# Editing a nanobody against a Leptobrachium leishanense chemokine-like protein

Target sequence: QVCEGINVGKISSCCTRVSANKIKETVVEFLIQKEDLPCVEAVIFITENGKIHCSRPNLPWVAHKMKEIM

Starting nanobody: QVQLVESGGGLVQAGDSLTLSCAASGRISSNWALGWFRQHPGKEREFVASIFGRRDYRYYADSVKGRFTISRDDVKNMVYLQMNSLKPEDTAVYYCAASDSVVGYDRADKYDYWGQGTQVTVSS

The two are predicted to dock like this:
Amino acid sequence: QVCEGINVGKISSCCTRVSANKIKETVVEFLIQKEDLPCVEAVIFITENGKIHCSRPNLPWVAHKMKEIM
Amino acid sequence: QVQLVESGGGLVQAGDSLTLSCAASGRISSNWALGWFRQHPGKEREFVASIFGRRDYRYYADSVKGRFTISRDDVKNMVYLQMNSLKPEDTAVYYCAASDSVVGYDRADKYDYWGQGTQVTVSS
Repeated sequence: QVCEGINVGKISSCCTRVSANKIKETVVEFLIQKEDLPCVEAVIFITENGKIHCSRPNLPWVAHKMKEIM
Repeated sequence: QVQLVESGGGLVQAGDSLTLSCAASGRISSNWALGWFRQHPGKEREFVASIFGRRDYRYYADSVKGRFTISRDDVKNMVYLQMNSLKPEDTAVYYCAASDSVVGYDRADKYDYWGQGTQVTVSS
């Protein structure tokens, strides 16, 4: 629900928290957010239906997902 | 290890159009933020436009919305700024910039790679 209000790349709409949960929807894009508080370090995944997920960067499934999209 | 080189600047009249180009060397992927900034005499660099993501999310400073368009060509590794309806207040040195993070896409201090700049002068 919080993810629906996030505008990609805007500091006021950035990821302020991250999840370790695997994303079950099809992911079509990723972006990198470096720490710039209140924005935390995150991999931003965007699903085919436009949903935005804030993922913890240093997880094996996150790295695998990024390679798939590349 | 990314190098950026701007071109296309020059002297034009108010109302004219001009296209700036930025050639990138090294690897830049669609998840990077690519931007244009400009610096007026005696002032700090200010945000003009940015583009990132496979869906080409584009962001513009309010002062240029509707007049400027940022684009890119991933095959040629190029970034462009199409400037229409130029005004004397657009006179500045224009810089191409790149970052591997999209947070702060409108803030100069968040960009790690910069070109040398190209002068745009718009006369009345």

The target is a chemokine interleukin-8-like domain-containing protein from Leptobrachium leishanense, and the sequence may be one domain of it. The site takes in a strand from Val28 to Gln33, loop residues Lys34 and Asp36 beyond it, and an N-terminal stretch that includes Val8, Gly9 and Lys10.

All structures and outcomes here come from computation, with none measured by experiment. Each variant is built on and compared with the incumbent, the best design so far. Edits are always to the nanobody, and numbering runs sequentially along each chain, not by an antibody scheme.

## V102T

Val102 in CDR3 rests on target Leu31 and makes a backbone hydrogen bond with target Ile32. Can threonine stand in?

Result: The variant is inferior by the score, and no reliable pose emerges. Threonine has valine's shape but trades a methyl for a hydroxyl, which probably suits this nonpolar spot poorly.

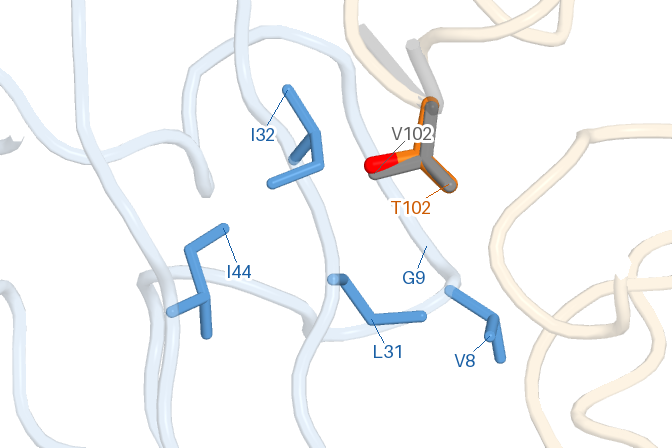
V102T near target Val8, Leu31 and Ile32, with the old side chain gray, the new one orange and the target's residues blue. Dashes in these pictures mark polar contacts in a single prediction; the description keeps to bonds found in a majority of the models.

## F52Y and R54S

In CDR2, Phe52 lies against target Val8, Gly9 and Leu31, while Arg54 touches target Glu29 and bonds to it through the backbone. What do two hydroxyl-bearing replacements do?

Result: The pair is predicted to be tolerated, with no real gain, so the incumbent stays. Tyr52 hydrogen-bonds to target Asn7 and keeps Leu31 but loses Val8 and Gly9. Ser54 retains the backbone bond and adds another to Glu29. New polar contacts may simply offset lost packing.

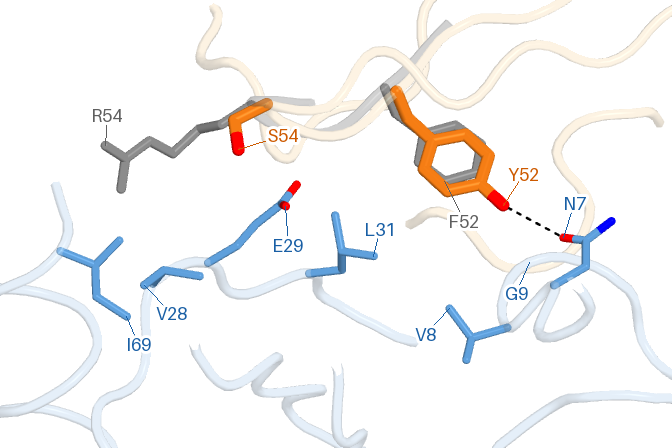
F52Y and R54S beside target Asn7, Val8, Glu29 and Leu31.

## G53E and R107K

Gly53 in CDR2 only grazes target Glu29 and Leu31, and Arg107 in CDR3 forms a salt bridge with target Asp36. How do glutamate and lysine fare?

Result: Predicted affinity falls sharply, and the model cannot place the nanobody with confidence. Glu53 might crowd the strand and repel Glu29, or lysine might bridge less well; the two effects cannot be separated.

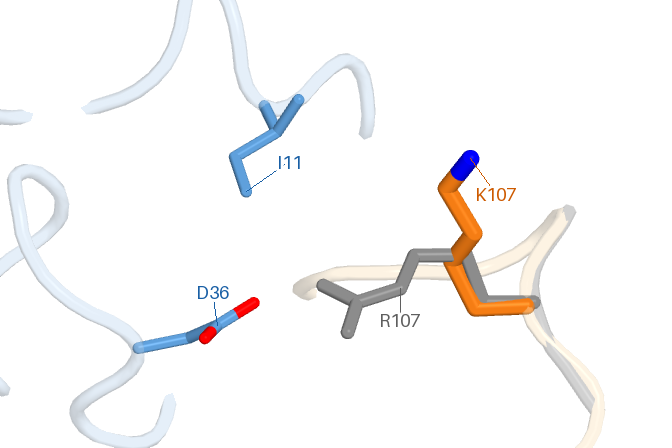
R107K, laid onto the earlier design's pose, with target Ile11 and Asp36.

## R54K and Y59T

Arg54 sits against target Glu29, and Tyr59, also in CDR2, hydrogen-bonds to the backbone of target Val8. What happens when both get shorter?

Result: The calculation has no real preference, and neither edit is kept. Lys54 reproduces arginine's contacts, while Thr59 merely brushes target Gly9. Binder Phe52 and Tyr105 pick up target Ile11, perhaps making up for the missing bond.

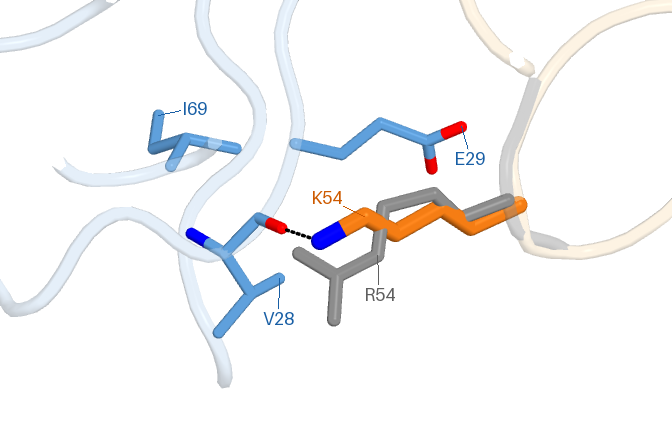
R54K next to target Val28, Glu29 and Ile69.

## D56G

Asp56 in CDR2 has no lasting contact with the target. Does removing its side chain matter?

Result: The edit is favored by the calculation, and this variant becomes the incumbent. Gly56 makes no lasting contact either, so the interface offers no direct explanation. Glycine may let the loop turn more easily.

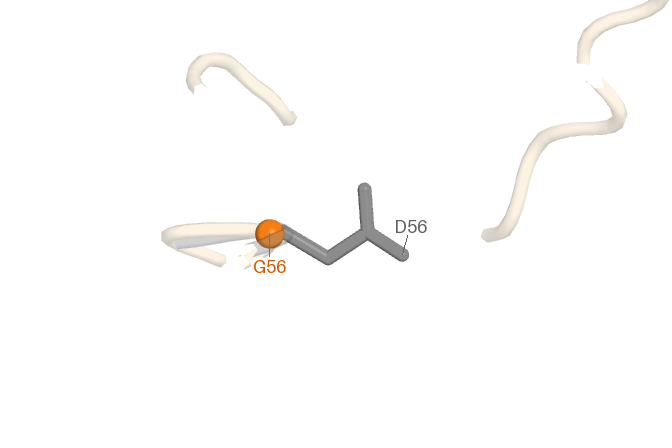
D56G, with no target residue close enough to be drawn.

## N31G and G104P

Asn31 in CDR1 leans on target Phe30 and Leu31. In the incumbent, Gly104 of CDR3 shares a backbone hydrogen bond with target Gly9. Can glycine and proline take over?

Result: By the model, this variant is much less likely to bind, and its pose is uncertain. Proline restricts the backbone and has no amide hydrogen to donate, while Gly31 gives up a side chain that touches the target. Either could be responsible.

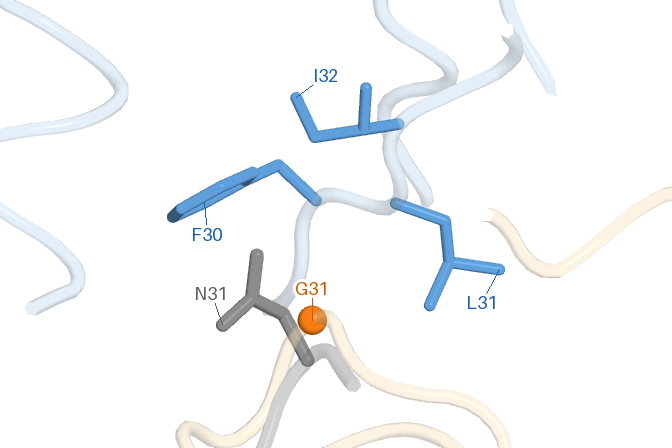
N31G alongside target Phe30, Leu31 and Ile32.

## D100W and Y105W

In CDR3, Asp100 makes a salt bridge with target Lys34, and Tyr105 covers target Gly9 and Lys10. What comes of two tryptophans?

Result: Predicted affinity rises, and both edits pass into the incumbent. Trp100 lies against target Ile32 and Lys34. Trp105 keeps tyrosine's contacts and hydrogen-bonds to the backbone of target Val8, while binder Tyr59 shifts its bond from there to target Ile6. The broad rings seem to repay the lost salt bridge, though neither can be credited alone.

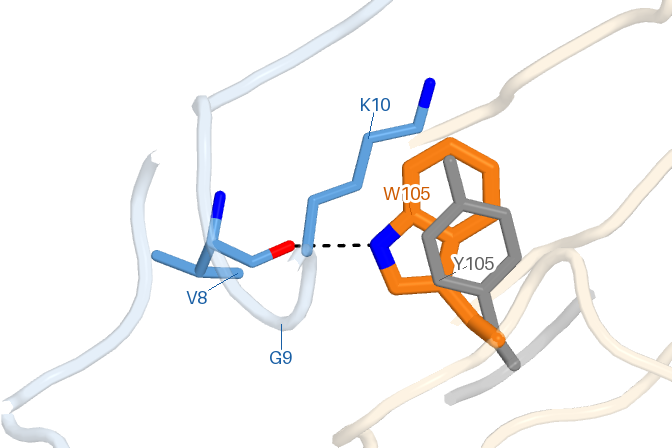
Y105W against target Val8, Gly9 and Lys10.

## N31M

Asn31 meets the target strand at Phe30 and Leu31. Does methionine suit these nonpolar neighbors?

Result: The edit is predicted to be severely damaging, leaving no dependable pose. Methionine may be too long, or asparagine's amide may help shape CDR1. The second idea would also fit the earlier variant with glycine here.

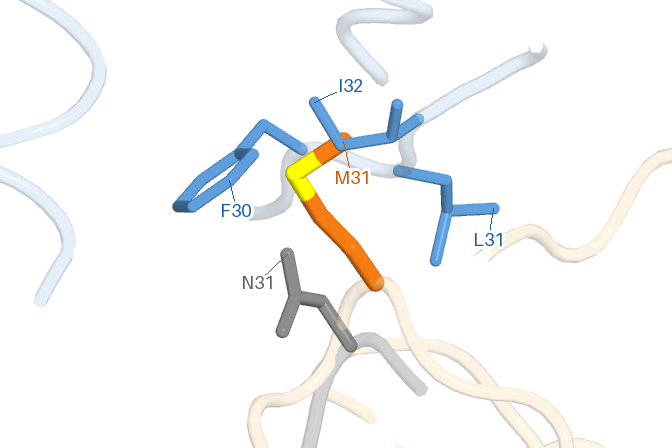
N31M, laid onto the earlier design's pose, by target Phe30, Leu31 and Ile32.

## S29T and R54K

Ser29 in CDR1 has no consistent target contact. Arg54 retains its backbone bond with target Glu29, and now also touches target Ile69 and bonds to its backbone. How do two conservative edits compare?

Result: This variant is superior by the score and takes over as incumbent. Thr29 stays out of steady contact. Lys54 keeps the Glu29 bond and nestles against Glu29 and Ile69, without the bond to Ile69. These contacts do not readily explain the gain, and R54K brought none when paired with Y59T.

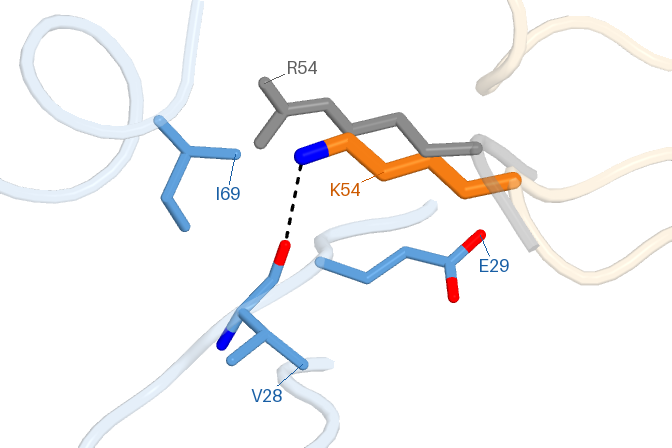
R54K among target Val28, Glu29 and Ile69.

## D112S

Asp112 in CDR3 makes only glancing contact with target Lys34. Will a neutral serine do?

Result: Predicted affinity falls, so aspartate stays. Ser112 has no steady contact, and binder Tyr57 slips off target Ile6. The negative charge may help attract Lys34 even without a close salt bridge.

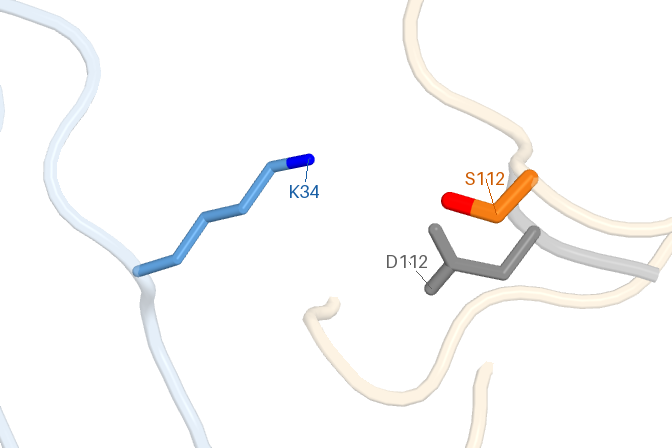
D112S near target Lys34.

## W100D and W105Y

Trp100 rests on target Ile32 and Lys34, and Trp105 engages target Val8 through Lys10. What if both revert to the starting residues?

Result: The reversal is strongly disfavored by the calculation. Asp100 regains its salt bridge, but Tyr105 has no stable contact. Binder Ser101 also loses a bond to target Ile32, and Val103 loses touch with target Lys34, suggesting that the tryptophan pair helps seat the whole loop.

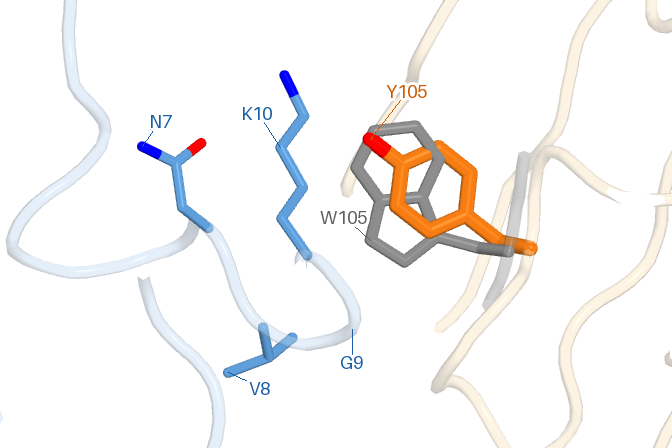
W105Y beside target Asn7, Val8, Gly9 and Lys10.

## R58W and S101W

Arg58 in CDR2 touches target Val2. Ser101 in CDR3 hydrogen-bonds to the backbone of target Ile32 and Lys34. How does tryptophan fare at these positions?

Result: The variant is far inferior by the score, with no convincing pose. A bulky ring probably cannot mimic serine's close approach to the backbone, although R58W may share the blame.

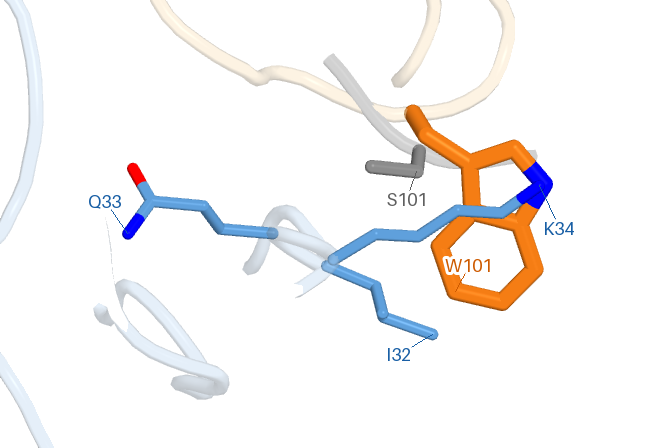
S101W at target Ile32, Gln33 and Lys34.

## V103S and W105D

Val103 in CDR3 tucks against target Gln33, Lys34, Asp36 and Cys39, while Trp105 lies over target Gly9 and Lys10. Can small polar residues serve?

Result: Predicted affinity drops steeply, and the model settles on no clear pose. Both edits strip away nonpolar surface, a loss that any attraction between Asp105 and Lys10 apparently cannot cover.

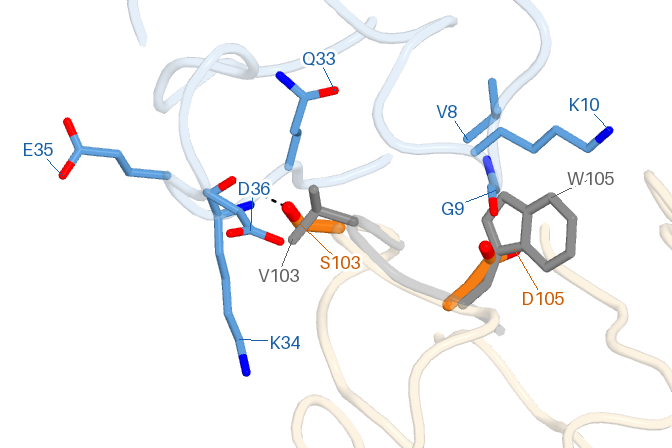
V103S and W105D with target Gly9, Lys10, Gln33, Lys34 and Asp36.

## V102S and G104Q

Val102 contacts target Leu31 and pairs its backbone with target Ile32, and Gly104 pairs likewise with target Gly9. What do serine and glutamine bring?

Result: The model finds binding far less likely and gives no trustworthy pose. Serine probably repeats threonine's problem at 102, and glutamine may not fit where glycine draws so close to the target.

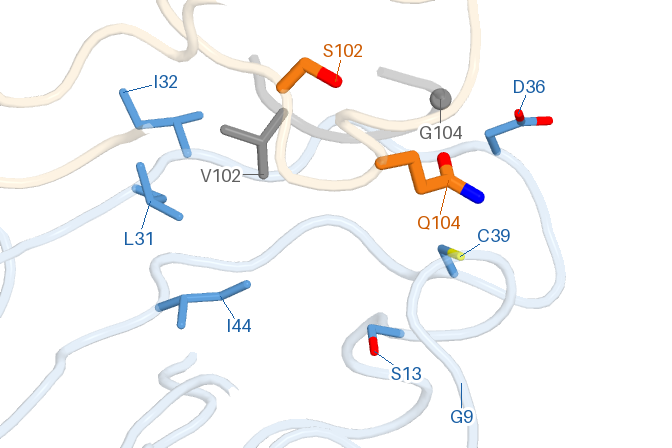
V102S and G104Q amid target Gly9, Leu31, Ile32 and Asp36.

## K54Y and V102I

Lys54 lies along target Glu29 and Ile69, and Val102 sits on target Leu31. Is there room for more bulk?

Result: The calculation disfavors the pair. Tyr54 keeps lysine's contacts and Ile102 additionally reaches target Val8, but binder Arg107 loses its salt bridge with target Asp36. Isoleucine may nudge CDR3 aside, or the lost positive charge near Glu29 may matter.

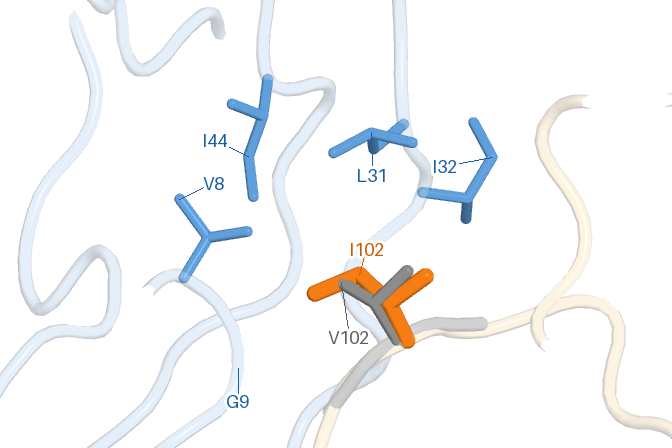
V102I by target Val8, Leu31 and Ile32.

## G56S and Y57R

Gly56 skims target Cys3. Its CDR2 neighbor Tyr57 lies against target Ile6, Glu29 and Ile46, and hydrogen-bonds to Glu29. How do serine and arginine perform?

Result: These edits are predicted to be damaging and are not kept. Arg57 forms a salt bridge with Glu29 but leaves both isoleucines, Ser56 has no steady contact, and binder Arg107 again parts from target Asp36. The new bridge seems insufficient to replace the ring's packing, and losing glycine could also hurt.

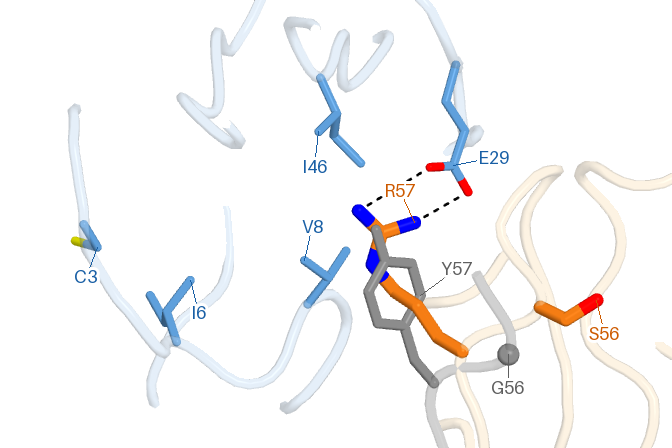
Y57R and G56S near target Cys3, Ile6, Glu29 and Ile46.

## What this target wants

The best design carries S29T, R54K, D56G, D100W and Y105W. It is far superior to the start by the score, and its interface is predicted with confidence.

Final nanobody: QVQLVESGGGLVQAGDSLTLSCAASGRITSNWALGWFRQHPGKEREFVASIFGKRGYRYYADSVKGRFTISRDDVKNMVYLQMNSLKPEDTAVYYCAASWSVVGWDRADKYDYWGQGTQVTVSS

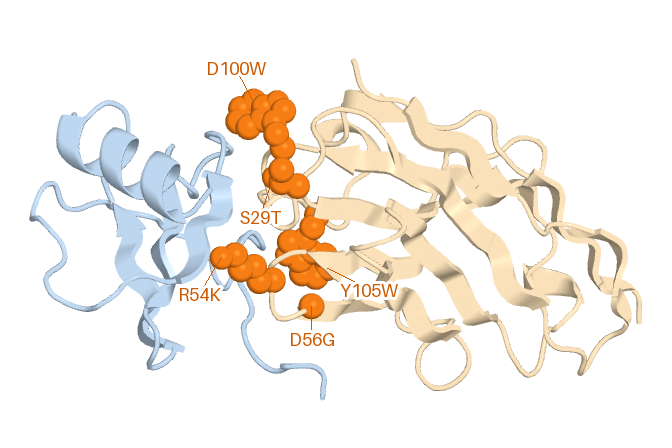
The final complex, with the target pale blue, the binder pale orange and side chains that differ from the start as orange spheres.

In the predictions, CDR3 carries much of the interface. They favor tryptophans at 100 and 105 as a pair, over target Ile32 and Lys34 on one side and Val8 through Lys10 on the other. Between them, they favor Ser101 for backbone hydrogen bonds, compact nonpolar valines at 102 and 103, and Gly104 against target Gly9. Only the preference at 102 rests on a single edit. Binder Arg107 and Lys110 pair with target Asp36, and Asp112 is preferred over serine near target Lys34.

Elsewhere, the predictions favor keeping Asn31 beside target Phe30, glycine at 56, and aromatic rings at 52 and 57 against the target's nonpolar residues. Position 54 appears more flexible, since its backbone bond with target Glu29 survives every side chain tried.

The calculations argue against polar residues at 102 and methionine at 31. Less certainly, they disfavor added bulk at 53, 101 or 104, and giving up aromatic packing to gain a salt bridge.